# Mutating a nanobody against MobA

The target is molybdopterin-guanine dinucleotide biosynthesis protein MobA from Actinomycetota, or possibly one domain of it. The site considered here is mostly helical, with an adjoining loop.

Target sequence: METWIDELAGALGEEPLLPEEVDTLLGTARDVAHRVERRITPLSTFLLGAAVGRREAAGTGRAEALAETLDTLRDKLPETPAG

Starting nanobody (VHH) sequence: QVQLQESGGGLVQPGGSLRLSCAASGFTFNDYRMSWVRQAPGEGREWVSSIYSVLGLTYYADSVKGRFTIARDNVKNTLYLLMDSLKSDDTAVYYCARSKGSSGEPISWGQGTQVTVSS

Here is the predicted structure of the unmutated complex.
């Protein structure tokens, strides 16, 4: 998909993002930008990455760590107004 | 206001199948971990299955693993439980629950739907 982001992952010593992870992360970022504020988006993804890394270091599998931290982030999102 | 409405319960013979549904409204369905919890007569509540808000991750109690399938439809705001190979021990009221990701604790429940497995 995006060779630059794969190259970045390699340079950081990280595994490439899976397509479903890309879709989920971009969707979450969009929701933060629209429901909170655009400038908060990169800050939130940094915090998310740190939390995922800490869970993985403690032995949690990657998919579970990501799902749990994203659920936590979404708990804090303002509700989308009805209609 | 948050509403969770279960349906699809009924009387079924051992070995049979049922599909439970839970219609959700009043909240952003896609933000929440959803669960099925059941309560048999004279018993406490037993967690059955959960599905995370993202990535399609699902978890099952050992007692139902391989027989039950949890699913969600984020377009219809509906949670499902597909139950196969039903046993008498599966007889219970089944509740749909909305949970916070930070604690996993259910914060909303429906009224429940009765499942009875009897010959």
């Amino acid at each position: 998909m995006e060779t630059w982001i794969d190259e970045l992952a390699g340079a950081l010593g990280e595994e490439p993002l899976l397509p479903e992870e890309v879709d989920t992360l971009l969707g979450t970022a969009r929701d933060v930008a629209h429901r909170v504020e655009r400038r908060i988006t990169p800050l939130s993804t940094f915090l998310l990455g740190a939390a995922v890394g800490r869970r993985e270091a403690a032995g949690t599998g990657r998919a579970e760590a990501l799902a749990e931290t994203l659920d936590t982030l979404r708990d804090k999102l303002p509700e989308t107004p009805a209609g | 206001q948050v509403q969770l409405q279960e349906s699809g319960g009924g009387l079924v013979q051992p070995g049979g199948s049922l599909r439970l549904s839970c219609a959700a409204s009043g909240f952003t369905f896609n933000d929440y971990r959803m669960s099925w919890v059941r309560q048999a007569p004279g018993e406490g509540r037993e967690w059955v299955s959960s599905i995370y808000s993202v990535l399609g991750l699902t978890y099952y109690a050992d007692s139902v693993k391989g027989r039950f399938t949890i699913a969600r439809d984020n377009v219809k705001n509906t949670l499902y439980l597909l139950m196969d190979s039903l046993k008498s021990d599966d007889t219970a009221v089944y509740y749909c629950a909305r949970s916070k990701g930070s604690s996993g604790e259910p914060i909303s429940w429906g009224q429940g739907t009765q499942v009875t497995v009897s010959s």

Residues are numbered sequentially along each chain, not by an antibody scheme, and CDR1, CDR2 and CDR3 are the nanobody's binding loops. All structures and outcomes here are computed from models of the interface, not measured. Each variant is made from, and compared with, the best design so far, called the working design. Initially this is the starting nanobody, which has no reliable placement on the target.

## D31G

Problem: What happens when D31G removes an acidic side chain from CDR1?

Solution: The variant is a poorer predicted binder and is dropped. Neither design is placed reliably, so contacts cannot explain the difference.

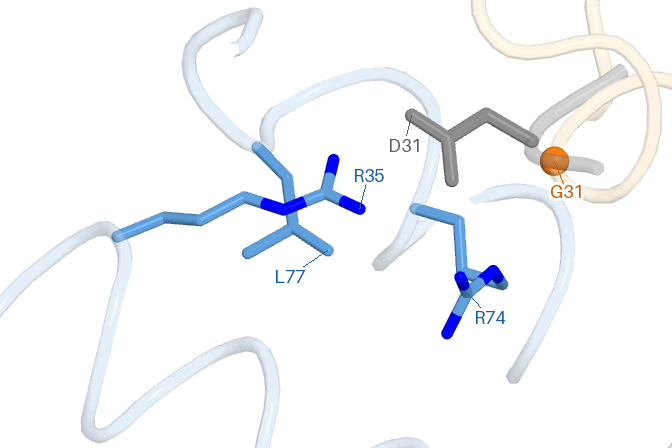
D31G near target R35, R74 and L77, with the old side chain in gray, the new residue in orange and target residues in blue. These views use one predicted model apiece and draw its polar contacts as dashes; only those that persist from model to model count as bonds in the text.

## F27W and D31Y

Problem: How does CDR1 respond to the larger aromatic side chains of F27W and D31Y?

Solution: The pair gives a poorer predicted binder and is discarded. The pose remains uncertain, and neither mutation can be blamed alone.

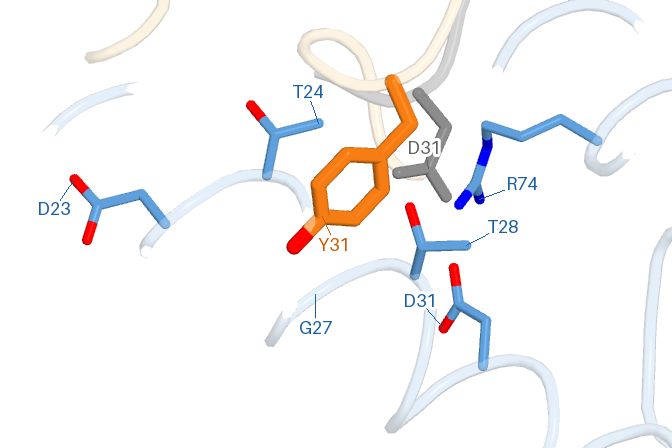
D31Y near the target's D23, T24, T28, D31 and R74, with the old binder laid onto the new pose.

## F27I and Y32D

Problem: What if F27I and Y32D instead take aromatic rings out of CDR1?

Solution: This too is a poorer predicted binder, so the starting design stays. There is no dependable interface from which to read a cause.

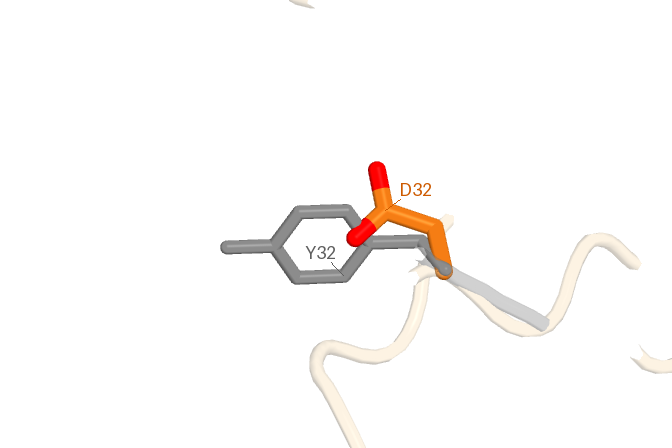
Y32D, with the old binder laid onto the new pose and no target residue close enough to draw.

## D31Y and G101F

Problem: What comes of adding rings to CDR1 and CDR3 with D31Y and G101F?

Solution: A poorer predicted binder results, and neither mutation is kept. A charge and a flexible glycine disappear together, but their roles are unclear without a settled pose.

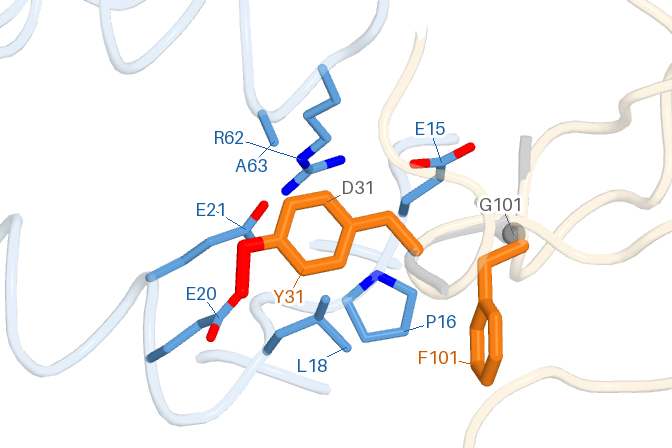
D31Y and G101F near target E15, L18, E20, E21 and R62, with the old binder laid onto the new pose.

## T28S and S102R

Problem: What follows when T28S trims CDR1 and S102R adds positive charge to CDR3?

Solution: The variant is a comparable predicted binder, and the working design stands. Its position on the target is still unresolved.

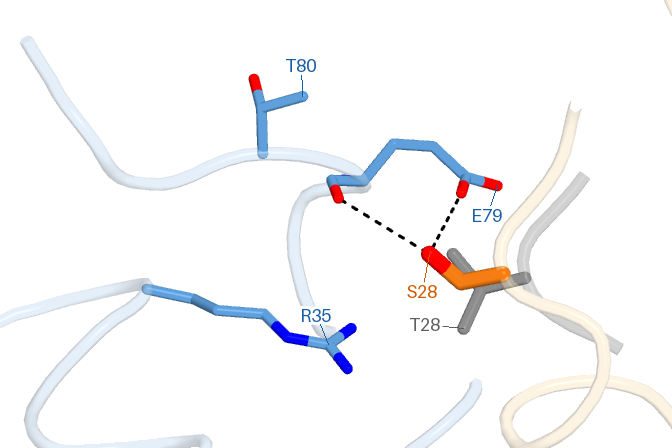
T28S near target R35, E79 and T80.

## Y52W and S53R

Problem: How does the design fare when Y52W and S53R enlarge neighbouring CDR2 residues?

Solution: It becomes a poorer predicted binder, and the pair is set aside. No trustworthy contacts show whether bulk or charge is responsible.

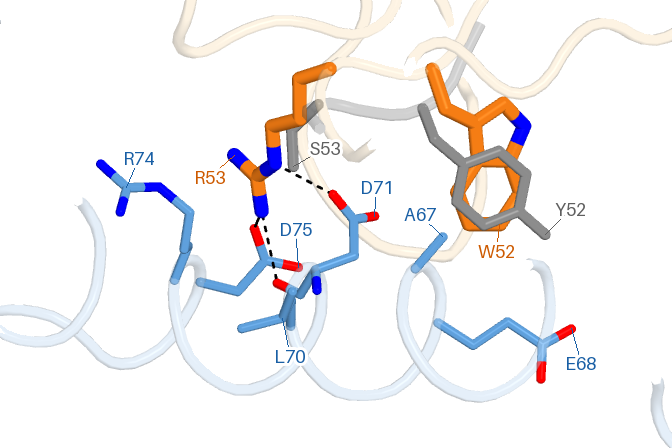
Y52W and S53R near target A67, E68, L70, D71, R74 and D75.

## N30S and L57Y

Problem: What do N30S in CDR1 and L57Y in CDR2 do together?

Solution: They make a better predicted binder, which becomes the working design. The nanobody now has a credible pose. Its Y57 hydrogen-bonds to target E64 and rests against target E64 and A67, while its S30 only grazes target R74. Tyrosine offers a broad ring and a hydroxyl that leucine lacks, which may suit this polar helix, although neither mutation is tested alone.

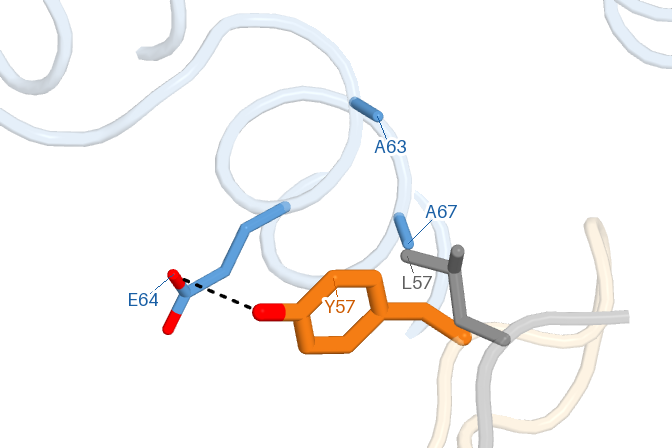
L57Y near target A63, E64 and A67.

## Y52T

Problem: What is the effect of shrinking a CDR2 side chain with Y52T?

Solution: The result is a better predicted binder, and Y52T is carried forward. Binder Y52 lies against target A67, E68 and D71, whereas T52 keeps only A67 and D71. Elsewhere, binder R33 gains a salt bridge to target E68, binder Y57 meets target A63, and binder Y59 hydrogen-bonds to target E64. Removing the ring plausibly lets these neighbours reach the helix.

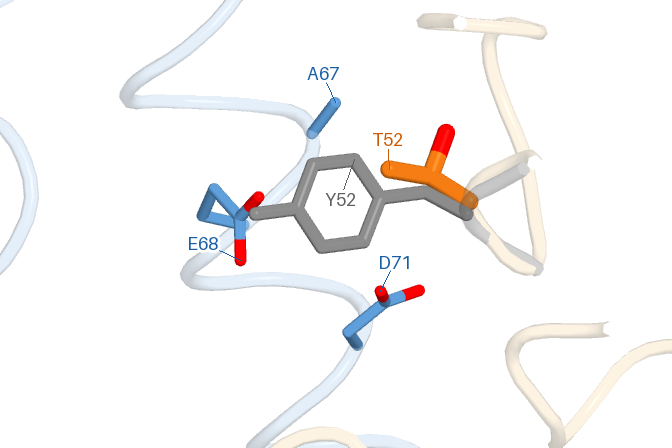
Y52T near target A67, E68 and D71.

## K100R

Problem: Does exchanging one positive residue for another, K100R in CDR3, matter?

Solution: As a predicted binder the variant is about the same, so K100 stays. Both side chains form a salt bridge with target D75, though arginine loses lysine's close packing there. The shared charge may explain the similarity.

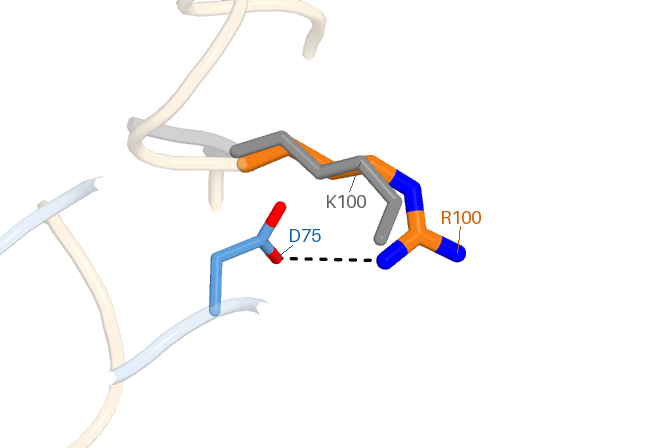
K100R near target D75.

## T52W

Problem: What happens when T52W places tryptophan in CDR2?

Solution: This is a far poorer predicted binder, and T52 is retained. Threonine's fit against target A67 and D71 gives way to an uncertain pose for the whole nanobody. Since threonine also outperforms tyrosine, space here seems limited.

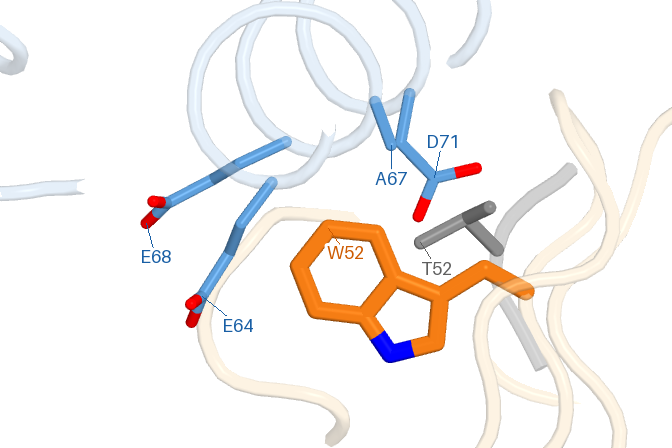
T52W near target E64, A67, E68 and D71.

## T28E

Problem: How does an extra negative charge in CDR1, from T28E, affect the design?

Solution: It leaves a similar predicted binder and is not adopted. Binder T28 hydrogen-bonds to target E79, including through backbone, while E28 merely brushes target R35 and T80. Binder D31 also stops packing against target R74. These losses cost little, suggesting that the contacts are dispensable.

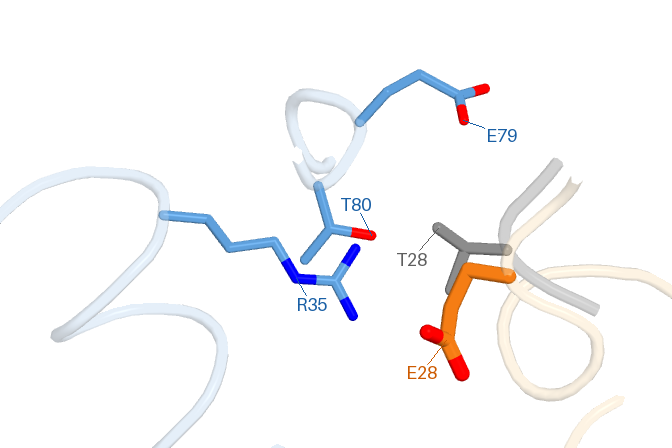
T28E near target R35, E79 and T80.

## D31S

Problem: What if D31S replaces a CDR1 acid with a small neutral residue?

Solution: The variant is a poorer predicted binder, so D31 remains. The aspartate forms salt bridges with target R35 and R74 and leans on R74, despite the nearby negative charge of target E79. Serine makes no lasting contact. Binder S30 also loses its backbone hydrogen bond to target R74, and binder L55 leaves target L70.

New hydrogen bonds from binder V54 and S102 to target D71 and D75, respectively, and packing of binder Y59 against target E68 do not compensate. Charge pairing with the arginines probably matters more.

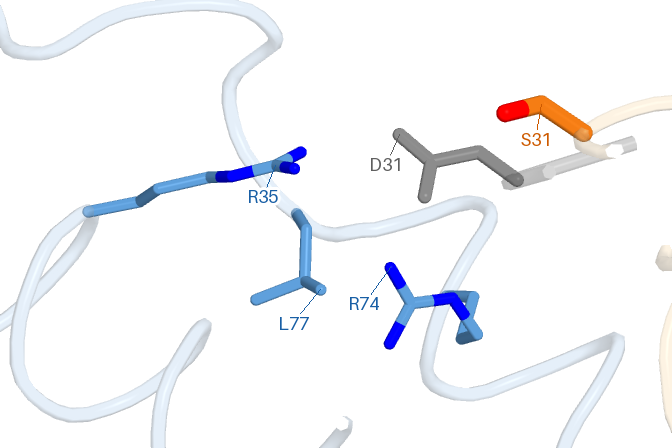
D31S near target R35, R74 and L77.

## G104K

Problem: What does G104K, a glycine-to-lysine mutation in CDR3, do?

Solution: It yields a better predicted binder and joins the working design. Neither residue touches the target consistently at this stage, but binder G101 gains a backbone hydrogen bond to target D75. Lysine may reshape the loop or complement the acidic surface from a distance.

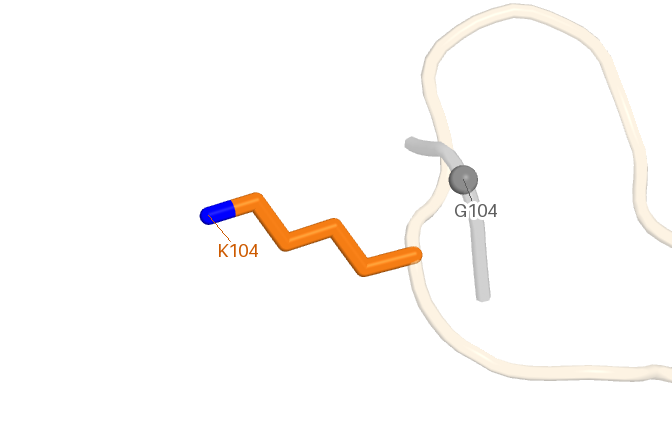
G104K, with no target residue close enough to draw.

## D31L and R33N

Problem: What follows when D31L and R33N neutralize opposite charges in CDR1?

Solution: A far poorer predicted binder emerges and is rejected. In the working design, binder D31 forms salt bridges with target R35 and R74, and binder R33 with target E68 and D71. The variant cannot be placed reliably. Losing these pairings is a likely cause, though each mutation's share is unknown.

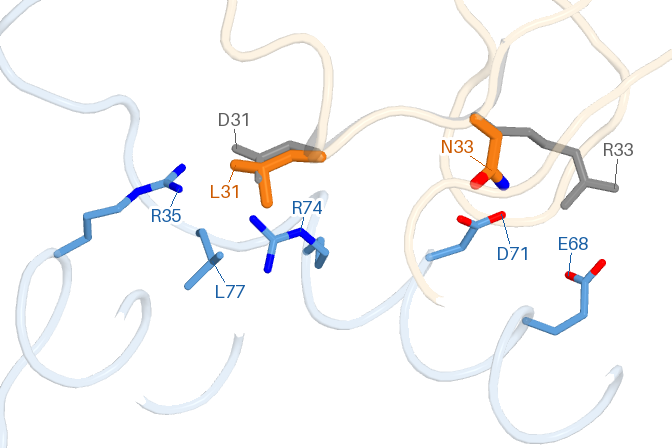
D31L and R33N near target R35, E68, D71 and R74, with the variant laid onto the earlier design's pose.

## R33T and S53K

Problem: What happens when R33T and S53K move a positive charge from CDR1 to CDR2?

Solution: The design becomes a far poorer predicted binder, and both mutations are dropped. Beforehand, binder R33 pairs with target E68 and D71, and binder S53 hydrogen-bonds to target D71. Afterwards, no dependable pose remains. Net charge is unchanged, so the placement and size of these side chains appear important.

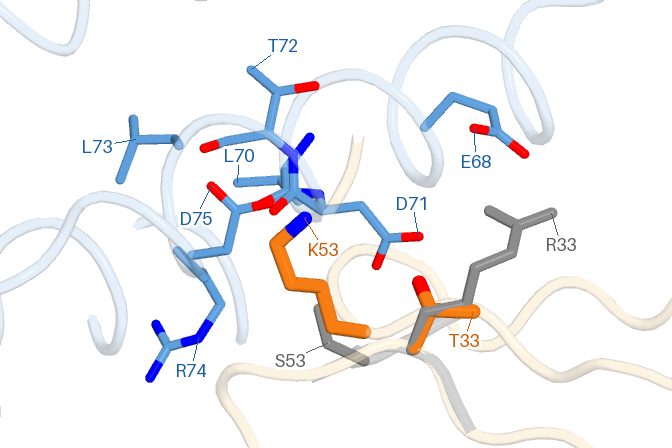
R33T and S53K near target E68, D71, R74 and D75, with the variant laid onto the earlier design's pose.

## Y57F

Problem: Does removing a CDR2 hydroxyl with Y57F change anything?

Solution: The variant is an essentially equivalent predicted binder, and Y57 stays. Either ring sits against target A63 and E64, suggesting that the hydroxyl adds little in this working design.

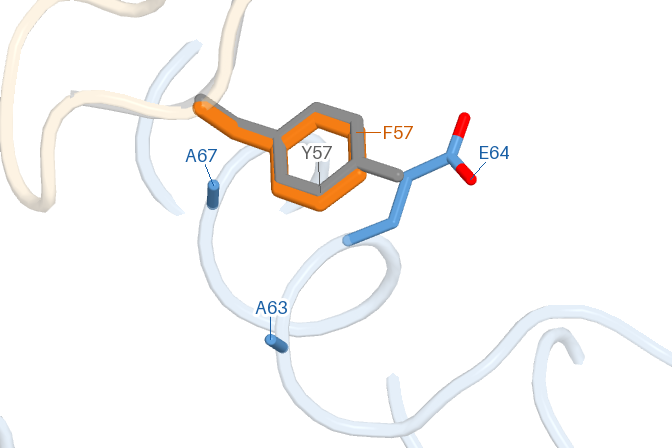
Y57F near target A63, E64 and A67.

## G56P and S99V

Problem: How do G56P in CDR2 and S99V in CDR3 fare as a pair?

Solution: Together they give a better predicted binder, and both are kept. Neither position holds a contact with the target before or after. Binder Y32 now rests against target D75, and binder L55 trades target A67 for E21, although binder K100 comes near the like-charged target K76. Proline and valine both restrict backbone freedom and may steady the loops, but their contributions cannot be separated.

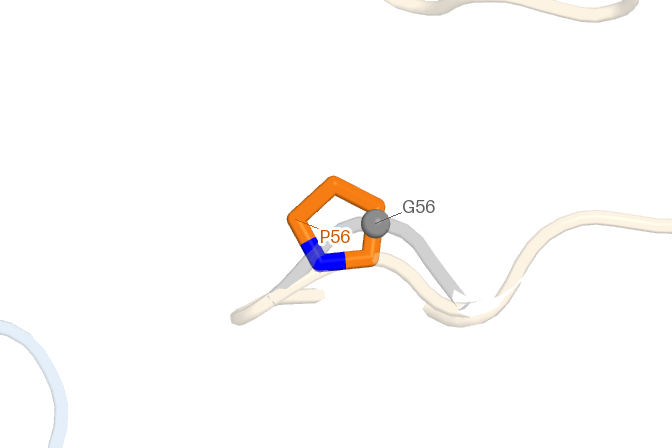
G56P, with no target residue close enough to draw.

## K100F and G101Y

Problem: What results from the adjacent CDR3 rings of K100F and G101Y?

Solution: The variant is a far poorer predicted binder and is not kept. Binder F100 touches target D75 as lysine does. Binder Y101 keeps glycine's backbone hydrogen bond to target D75, adds a hydrogen bond to target E68, and lies against target E68 and D71.

CDR1, however, loses the backbone hydrogen bond from its T28 to target E79, and the packing of its D31 and Y32 against target R74 and D75. The rings may displace that loop, and losing a positive charge beside an acidic helix may add to the cost.

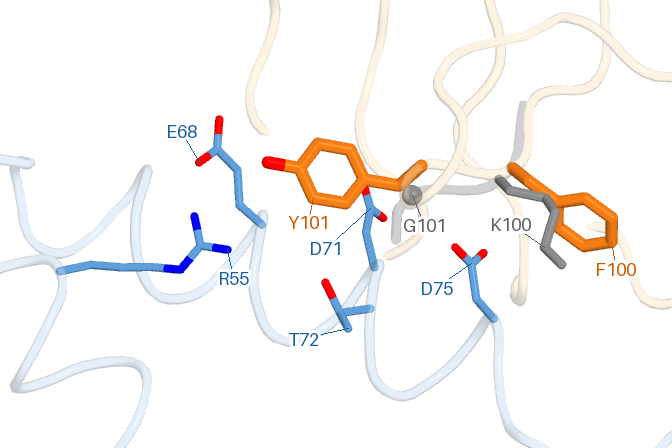
K100F and G101Y near target R55, E68, D71, T72 and D75.

## The final design

The best design overall carries N30S, Y52T, G56P, L57Y, S99V and G104K. It is a far better predicted binder than the start, with a confidently modelled interface.

Final sequence: QVQLQESGGGLVQPGGSLRLSCAASGFTFSDYRMSWVRQAPGEGREWVSSITSVLPYTYYADSVKGRFTIARDNVKNTLYLLMDSLKSDDTAVYYCARVKGSSKEPISWGQGTQVTVSS

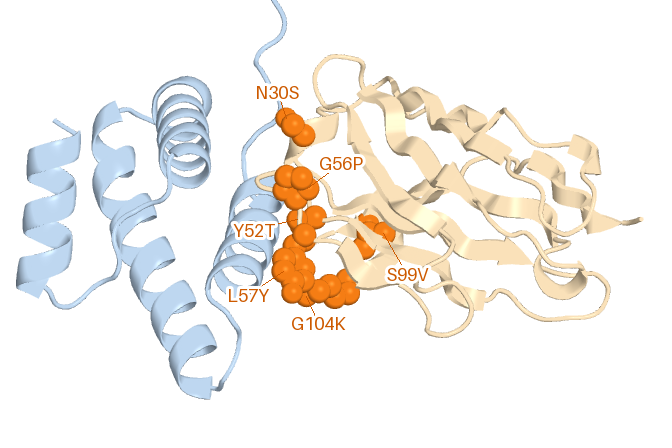
The whole final complex, with the target in pale blue, the binder in pale orange and side chains that differ from the start as orange spheres.

## What this target wants from a binder

The predictions favor precisely placed charges. An acid at binder position 31 meets target R35 and R74, while arginine at binder position 33 meets target E68 and D71. Lysine is favored at binder position 104, which in the final model also forms a salt bridge with target E68. Binder position 100 accepts lysine or arginine beside target D75, an acid that also hydrogen-bonds with binder G101 and S102.

In CDR2, the models favor small polar residues at 52 and 53 against target D71, and a ring at 57, with or without a hydroxyl, against target A63 and E64. Binder V54 and L55 supply nonpolar packing around target T24 and L70, and binder Y59 hydrogen-bonds to target E64 and E68, though these positions are never varied. Binder P56 and V99 are favored as a pair without steady contacts of their own.

The predictions argue against bulk at binder position 52, removal of the acid at 31, and combinations that strip the charge from 33, enlarge 53 or put rings at both 100 and 101.